Engineer: The target is an SRPBCC domain-containing protein from Bacteroidota: MESSNYHKTIEVIGNSRDAMKKISQINHWWKNDFSGRAEKLNDTFIVPFTAPSFVDFIVSEEIPGKKLVWKVTDCFLPWFQDKKEWNNTEVVFELSENKGKTRIDFTHVGLVPQMECFEVCQNGWNGHINALMKFINEGIGIPA

The starting design is a 63-residue minibinder: SSEEERKRIRDALIDIVSDLFSDVMPIQEYLVKKLGMSEEEGMKMFLPYFQFLNELFKKFKKI

Folding the sequences together gives this model.
Amino acid sequence: MESSNYHKTIEVIGNSRDAMKKISQINHWWKNDFSGRAEKLNDTFIVPFTAPSFVDFIVSEEIPGKKLVWKVTDCFLPWFQDKKEWNNTEVVFELSENKGKTRIDFTHVGLVPQMECFEVCQNGWNGHINALMKFINEGIGIPA
Amino acid sequence: SSEEERKRIRDALIDIVSDLFSDVMPIQEYLVKKLGMSEEEGMKMFLPYFQFLNELFKKFKKI
Repeated sequence: MESSNYHKTIEVIGNSRDAMKKISQINHWWKNDFSGRAEKLNDTFIVPFTAPSFVDFIVSEEIPGKKLVWKVTDCFLPWFQDKKEWNNTEVVFELSENKGKTRIDFTHVGLVPQMECFEVCQNGWNGHINALMKFINEGIGIPA
Repeated sequence: SSEEERKRIRDALIDIVSDLFSDVMPIQEYLVKKLGMSEEEGMKMFLPYFQFLNELFKKFKKI
């Protein structure tokens, strides 16, 4: 599908419930100064980028050990013509456990090649998802 | 093969611009945090560079 969403699959050590708890510890793999909570249905949180940019999220779906969805409720992305380009897009984690390992399917629904930010956002997600894998497997978080 | 080589060049140039875009962000953060620049001043200073990088993306995608 030419307009497919950004997607990345990783495999990590351990069970899916522990992996999901670490996904919600955003300060260890994505942004050290995020604020709020990213774990339970209807939790809200803010991920600040280069100030004054930010993205606001709500946890719109949570199935323990299986699925976590963060819906973008507002953003400010000053680098692009559409400064709210992430609005109403969704960050989706789908987890499946097999023999002491967990597969994580990461999808950013709405992040498609036609978006102005696609290449920059893809580059950023590639790095952050690698950091998540290191955090889950090795306990190594990103620097403060 | 000629088309394959063109694709490799296009992809590499896009990757380079993506890395540059990401590298400029810490520089802006440094100026705001370490030099007492306001967030607004920092964004005004660096926005034209980000806009230039966005134009490079557009040009390289057409290779």

How does it sit?

Analyst: Two helices meet the target. Binder Phe21, Met25, Met43 and Phe50 gather around the target's loop residue Trp79. On one side, the binder reaches target Thr50, Ala51 and Pro52; on the other, a target helix bearing Glu119, Val120 and Asn123. These structures and all the binding effects are computed, not measured.

Engineer: What does M43L do?

Analyst: It scores below the starting design. Binder Met43, in helix 2, rests against target Pro52, Pro78 and Trp79. Branched leucine may fit less easily in this setting, but the candidate cannot be placed reliably.

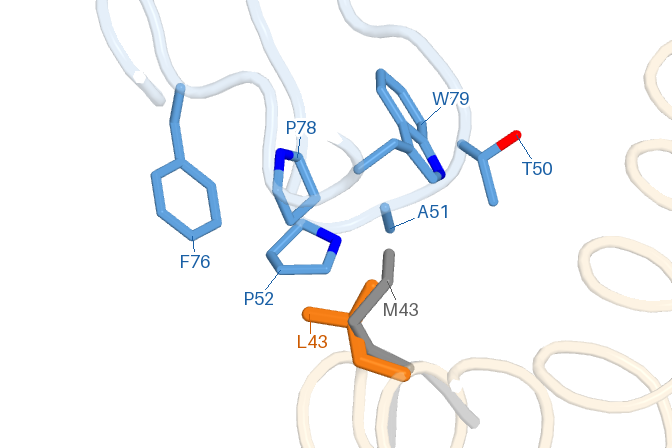
M43L overlaid on the earlier pose near target Pro52, Pro78 and Trp79, with the old side chain gray, the new one orange and target residues blue. Throughout, dashed lines are the polar contacts of just the one model drawn; the description keeps to bonds found in a majority of the models.

Engineer: And K61M?

Analyst: The predicted effect is negative. Binder Lys61, near the end of helix 2, forms a salt bridge with target Glu119. The new pose is uncertain, but neutral methionine cannot supply that charge pairing.

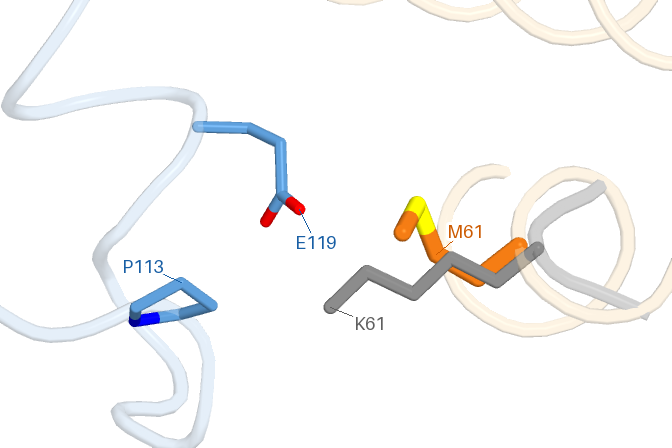
K61M overlaid on the earlier pose near target Pro113 and Glu119.

Engineer: What about D19L with S22N?

Analyst: This is a better predicted binder and becomes the template, the design that further substitutions build on. In helix 1, Asn22 keeps serine's hydrogen bond to target Asn123 and adds one to target Val120's backbone, while position 19 only grazes that asparagine either way. Binder Glu29 also trades target Thr50 for a salt bridge with target Lys31. The longer amide's reach may help, though neither substitution is isolated.

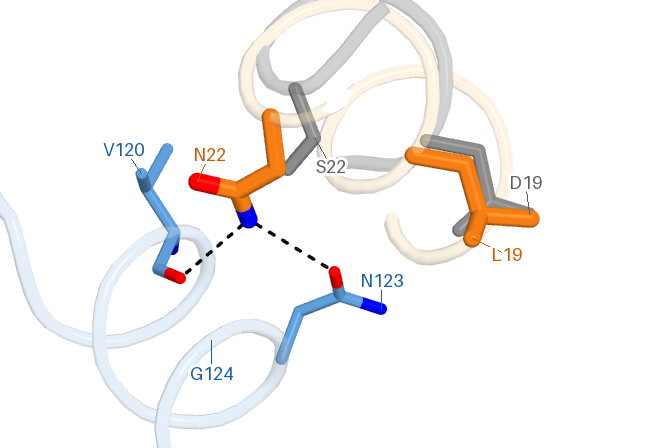
D19L and S22N beside target Val120, Asn123 and Gly124.

Engineer: How do I14F and N54A fare together?

Analyst: They score below the template, with no dependable pose. Binder Ile14 lies against target Glu119, and binder Asn54 hydrogen-bonds to target Trp79's backbone. Alanine's side chain cannot make that bond, and phenylalanine adds bulk; either could matter.

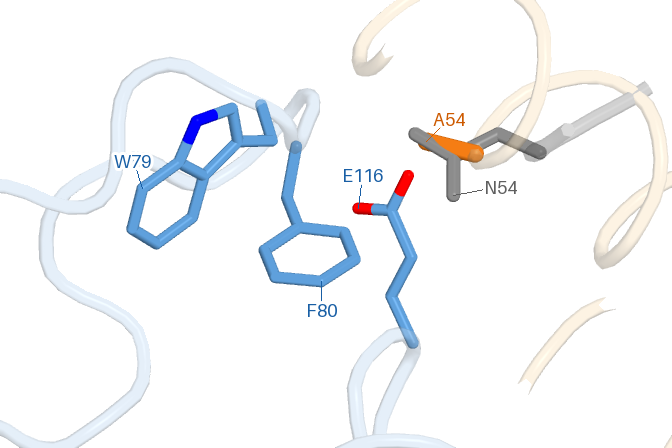
N54A near target Trp79, Phe80 and Glu116.

Engineer: Suppose we combine N54D and F57Q.

Analyst: That gives a much poorer predicted binder, whose placement is unresolved. Aspartate lacks the hydrogen-bond donor that binder Asn54 probably offers target Trp79's backbone. Glutamine removes the binder's Phe57 ring from target Glu119 and Val120 without adding a complementary charge.

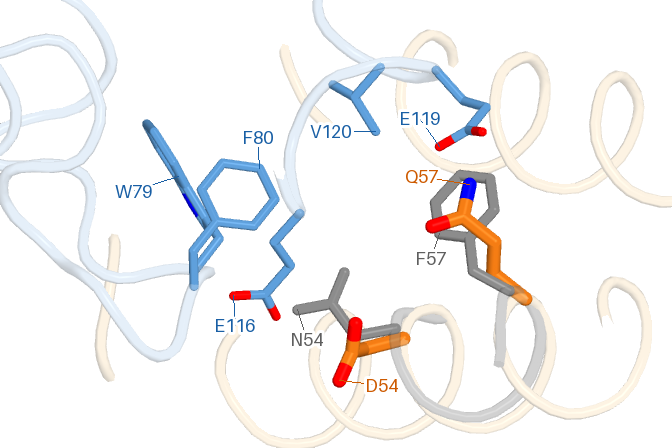
N54D and F57Q overlaid on the earlier pose near target Trp79, Glu119 and Val120.

Engineer: What happens with E39Y and L47I?

Analyst: The predicted effect is strongly negative. In helix 2, Glu39 touches target Ala51 and Leu47 touches target Trp79. A bulky ring or a branch nearer the backbone might disrupt these fits, but no clear pose emerges to tell us.

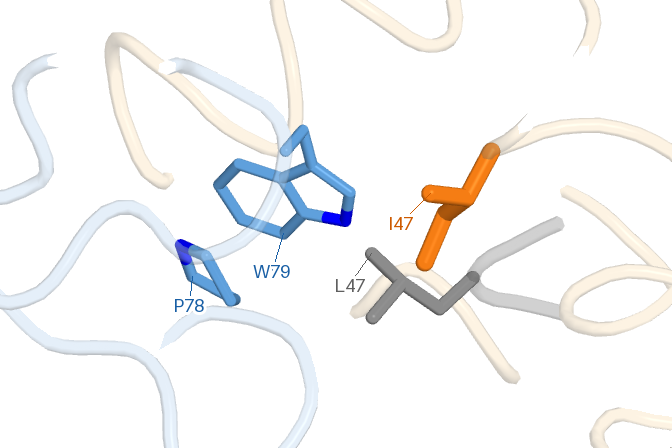
L47I overlaid on the earlier pose near target Pro78 and Trp79.

Engineer: And Q28I with E39R?

Analyst: The pair scores far below the template. Binder Gln28 loses its polar amide beside target Thr50, while position 39 grows and reverses charge beside target Ala51. With the pose uncertain, the cause stays open.

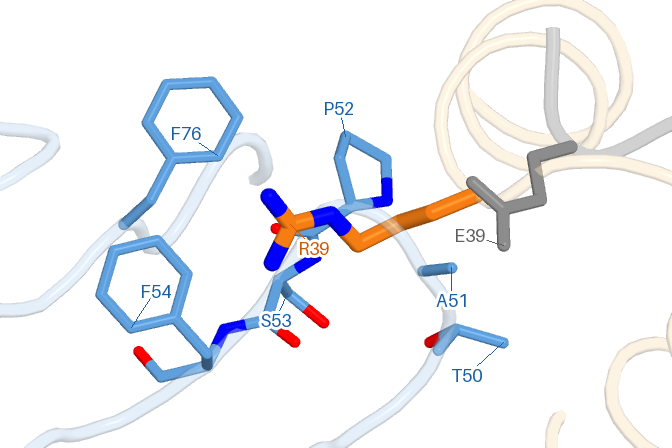
E39R overlaid on the earlier pose near target Thr50, Ala51 and Pro52.

Engineer: What comes of L19V with F21A?

Analyst: A much poorer predicted binder, without a trustworthy pose. Binder Leu19 hardly meets the target, whereas Phe21 nestles against target Trp79, Phe80 and Val120. Losing that ring from a hydrophobic patch is the likelier cause, though unproven.

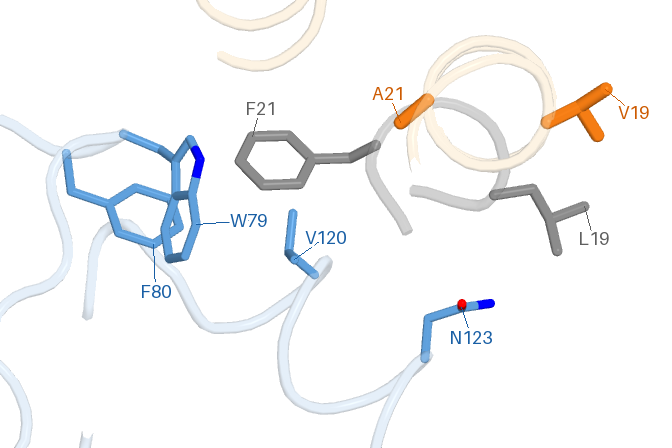
L19V and F21A overlaid on the earlier pose near target Trp79, Phe80, Val120 and Asn123.

Engineer: What about L19A alone?

Analyst: It scores above the template and is carried forward. Both side chains merely brush target Asn123, so contacts don't explain the gain. Alanine may suit this peripheral spot by favoring the helix while exposing less hydrophobic surface.

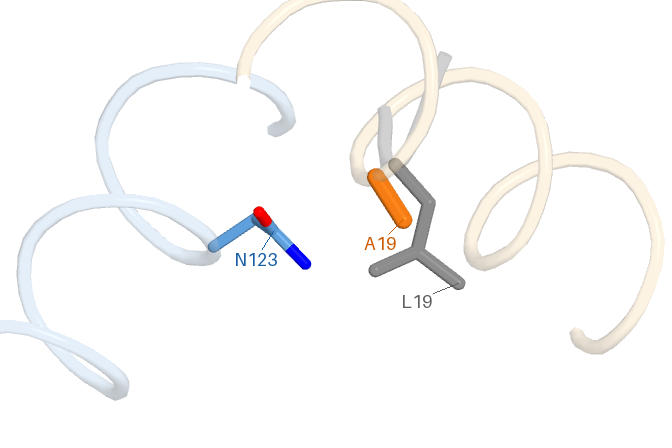
L19A beside target Asn123.

Engineer: How about Q28A with F50A?

Analyst: The predicted effect is negative, and large. The pair trims binder Gln28 beside target Thr50 and removes binder Phe50's ring from target Trp79. The pose is unreliable, but two methyl groups probably cover too little of those surfaces.

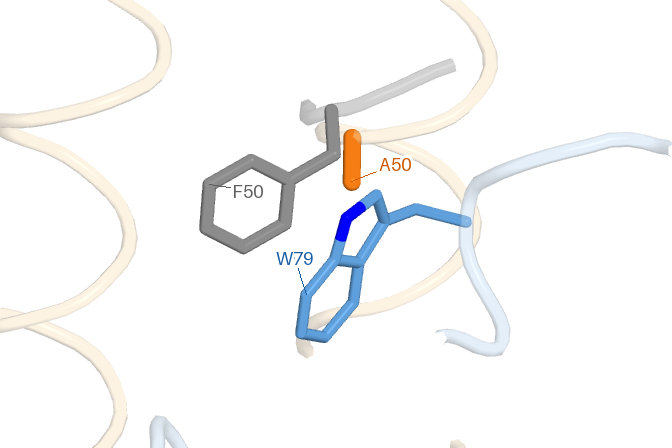
F50A near target Trp79.

Engineer: And N22E with M43D?

Analyst: That candidate scores far below the template, and the binder shifts. Its residue 22 loses the hydrogen bonds to target Val120 and Asn123 and only skims target Thr50. Residue 43 leaves target Pro78 for a salt bridge with target Lys83. The new charge pair apparently cannot make up for the lost contacts along the target helix.

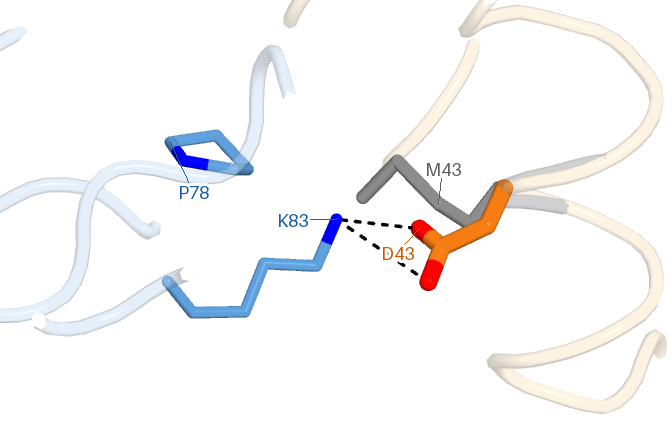
M43D near target Pro78 and Lys83, with the old binder overlaid on the new pose.

Engineer: What does E29F do?

Analyst: It makes a far poorer predicted binder, with no settled pose. Binder Glu29 in helix 1 sits near the like-charged target Asp33 but pairs with target Lys31. Phenylalanine removes both interactions, suggesting that the salt bridge outweighs the repulsion, or that the ring fits badly.

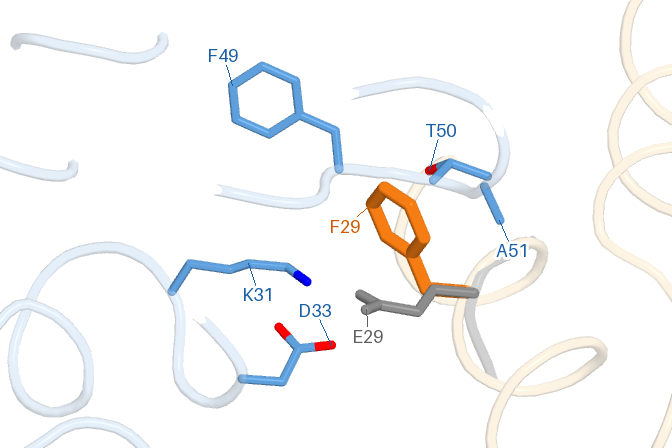
E29F overlaid on the earlier pose near target Lys31, Asp33 and Thr50.

Engineer: Now take E39D with F57R.

Analyst: The predicted effect is strongly positive, and both enter the template. Binder Asp39 keeps the contact with target Ala51. Arg57 still lies against target Val120, but now forms a salt bridge with target Glu119 and a hydrogen bond to target Glu116's backbone. Binder Lys58 also pairs with that Glu116. Arginine's long stem and charged tip plausibly suit this partly hydrophobic, acidic site, although its share cannot be separated from aspartate's.

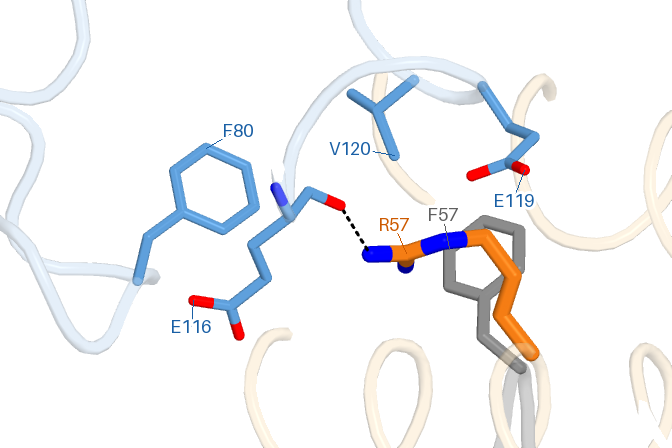
F57R beside target Phe80, Glu116, Glu119 and Val120.

Engineer: What does M43L do on this template?

Analyst: Here it yields a better predicted binder and is kept. Leucine retains methionine's contacts with target Pro52 and Pro78, while binder Asn54 slips off target Phe80. The contacts don't explain the gain. Since the same substitution scores below the starting design when made there, its effect evidently depends on the rest of the binder.

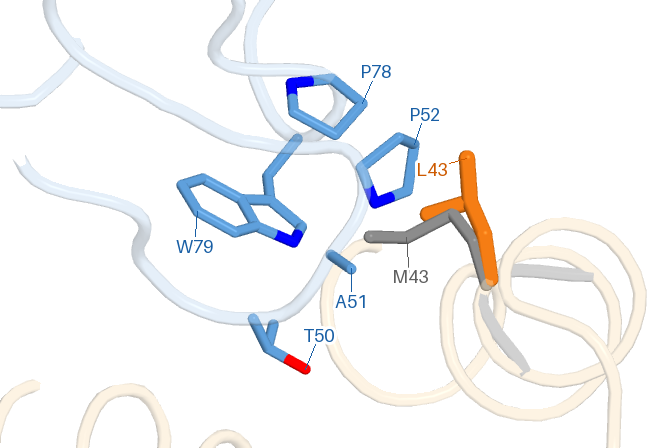
M43L beside target Pro52, Pro78 and Trp79.

Engineer: And K61R?

Analyst: It scores far below the template. Arginine keeps the salt bridge to target Glu119 but loses lysine's close packing against it. Farther away, binder Gln28 loses its hydrogen bond to target Thr50, and binder Asp39 leaves target Ala51. Shape seems to matter here as well as charge.

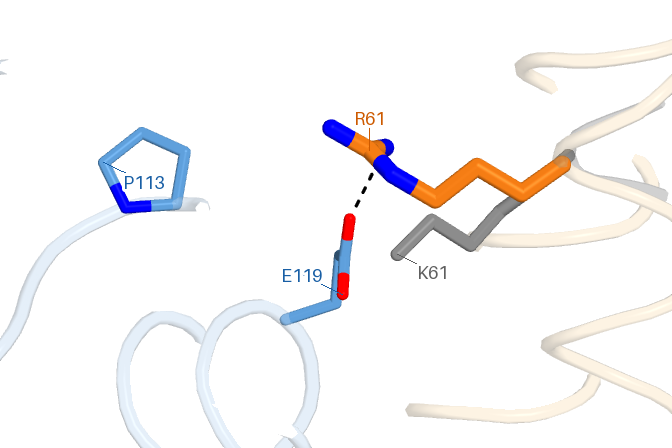
K61R beside target Pro113 and Glu119.

Engineer: What about P26D with D39P?

Analyst: The predicted effect is sharply negative. Binder position 26 has no lasting target contact either way, and Pro39 still touches target Ala51. Despite some new contacts, binder Met25's packing and Gln28's hydrogen bond with target Thr50 disappear, as does binder Arg57's contact with target Val120. Removing one proline and adding another may alter how the helices sit.

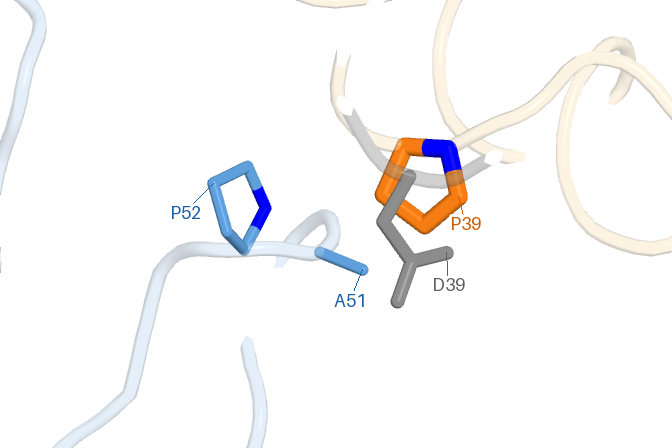
D39P beside target Ala51 and Pro52.

Engineer: Which design comes out best overall?

Analyst: The one carrying D19A, S22N, E39D, M43L and F57R, a far better predicted binder than the start, with a confidently modelled interface: SSEEERKRIRDALIDIVSALFNDVMPIQEYLVKKLGMSDEEGLKMFLPYFQFLNELRKKFKKI

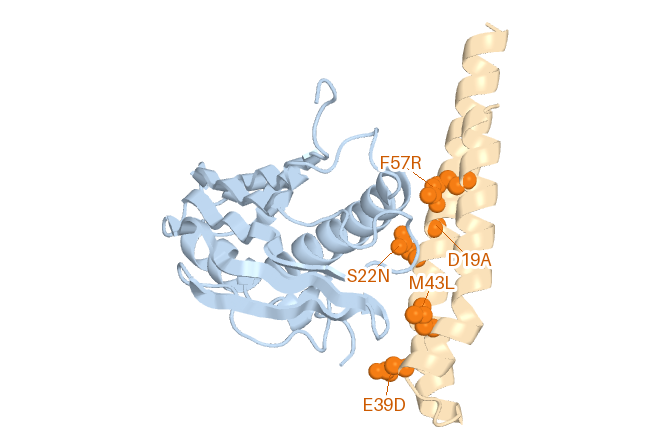
The final complex, with the target pale blue, the binder pale orange and side chains that differ from the start as orange spheres.

Engineer: So what does this target want?

Analyst: The predictions favor hydrophobic cover for its Trp79 loop and neighboring Pro52, supplied by binder Phe21, Met25, Leu43, Leu47 and Phe50. Around that, they favor binder amides: Asn22 for target Val120 and Asn123, Gln28 for target Thr50, and Asn54 for target Trp79's backbone. Target Glu116 and Glu119 suit positive charge from binder Arg57, Lys58 and Lys61, while target Lys31 suits binder Glu29. Small residues serve at the binder's edges, with alanine at 19 and aspartate at 39.

They argue against replacing Lys61, even with arginine, or putting phenylalanine at 29. Less certainly, because the substitutions come in pairs, they disfavor shrinking the binder's rings at 21 and 50, placing acids at 22, 43 or 54, and putting bulky residues or proline at 39.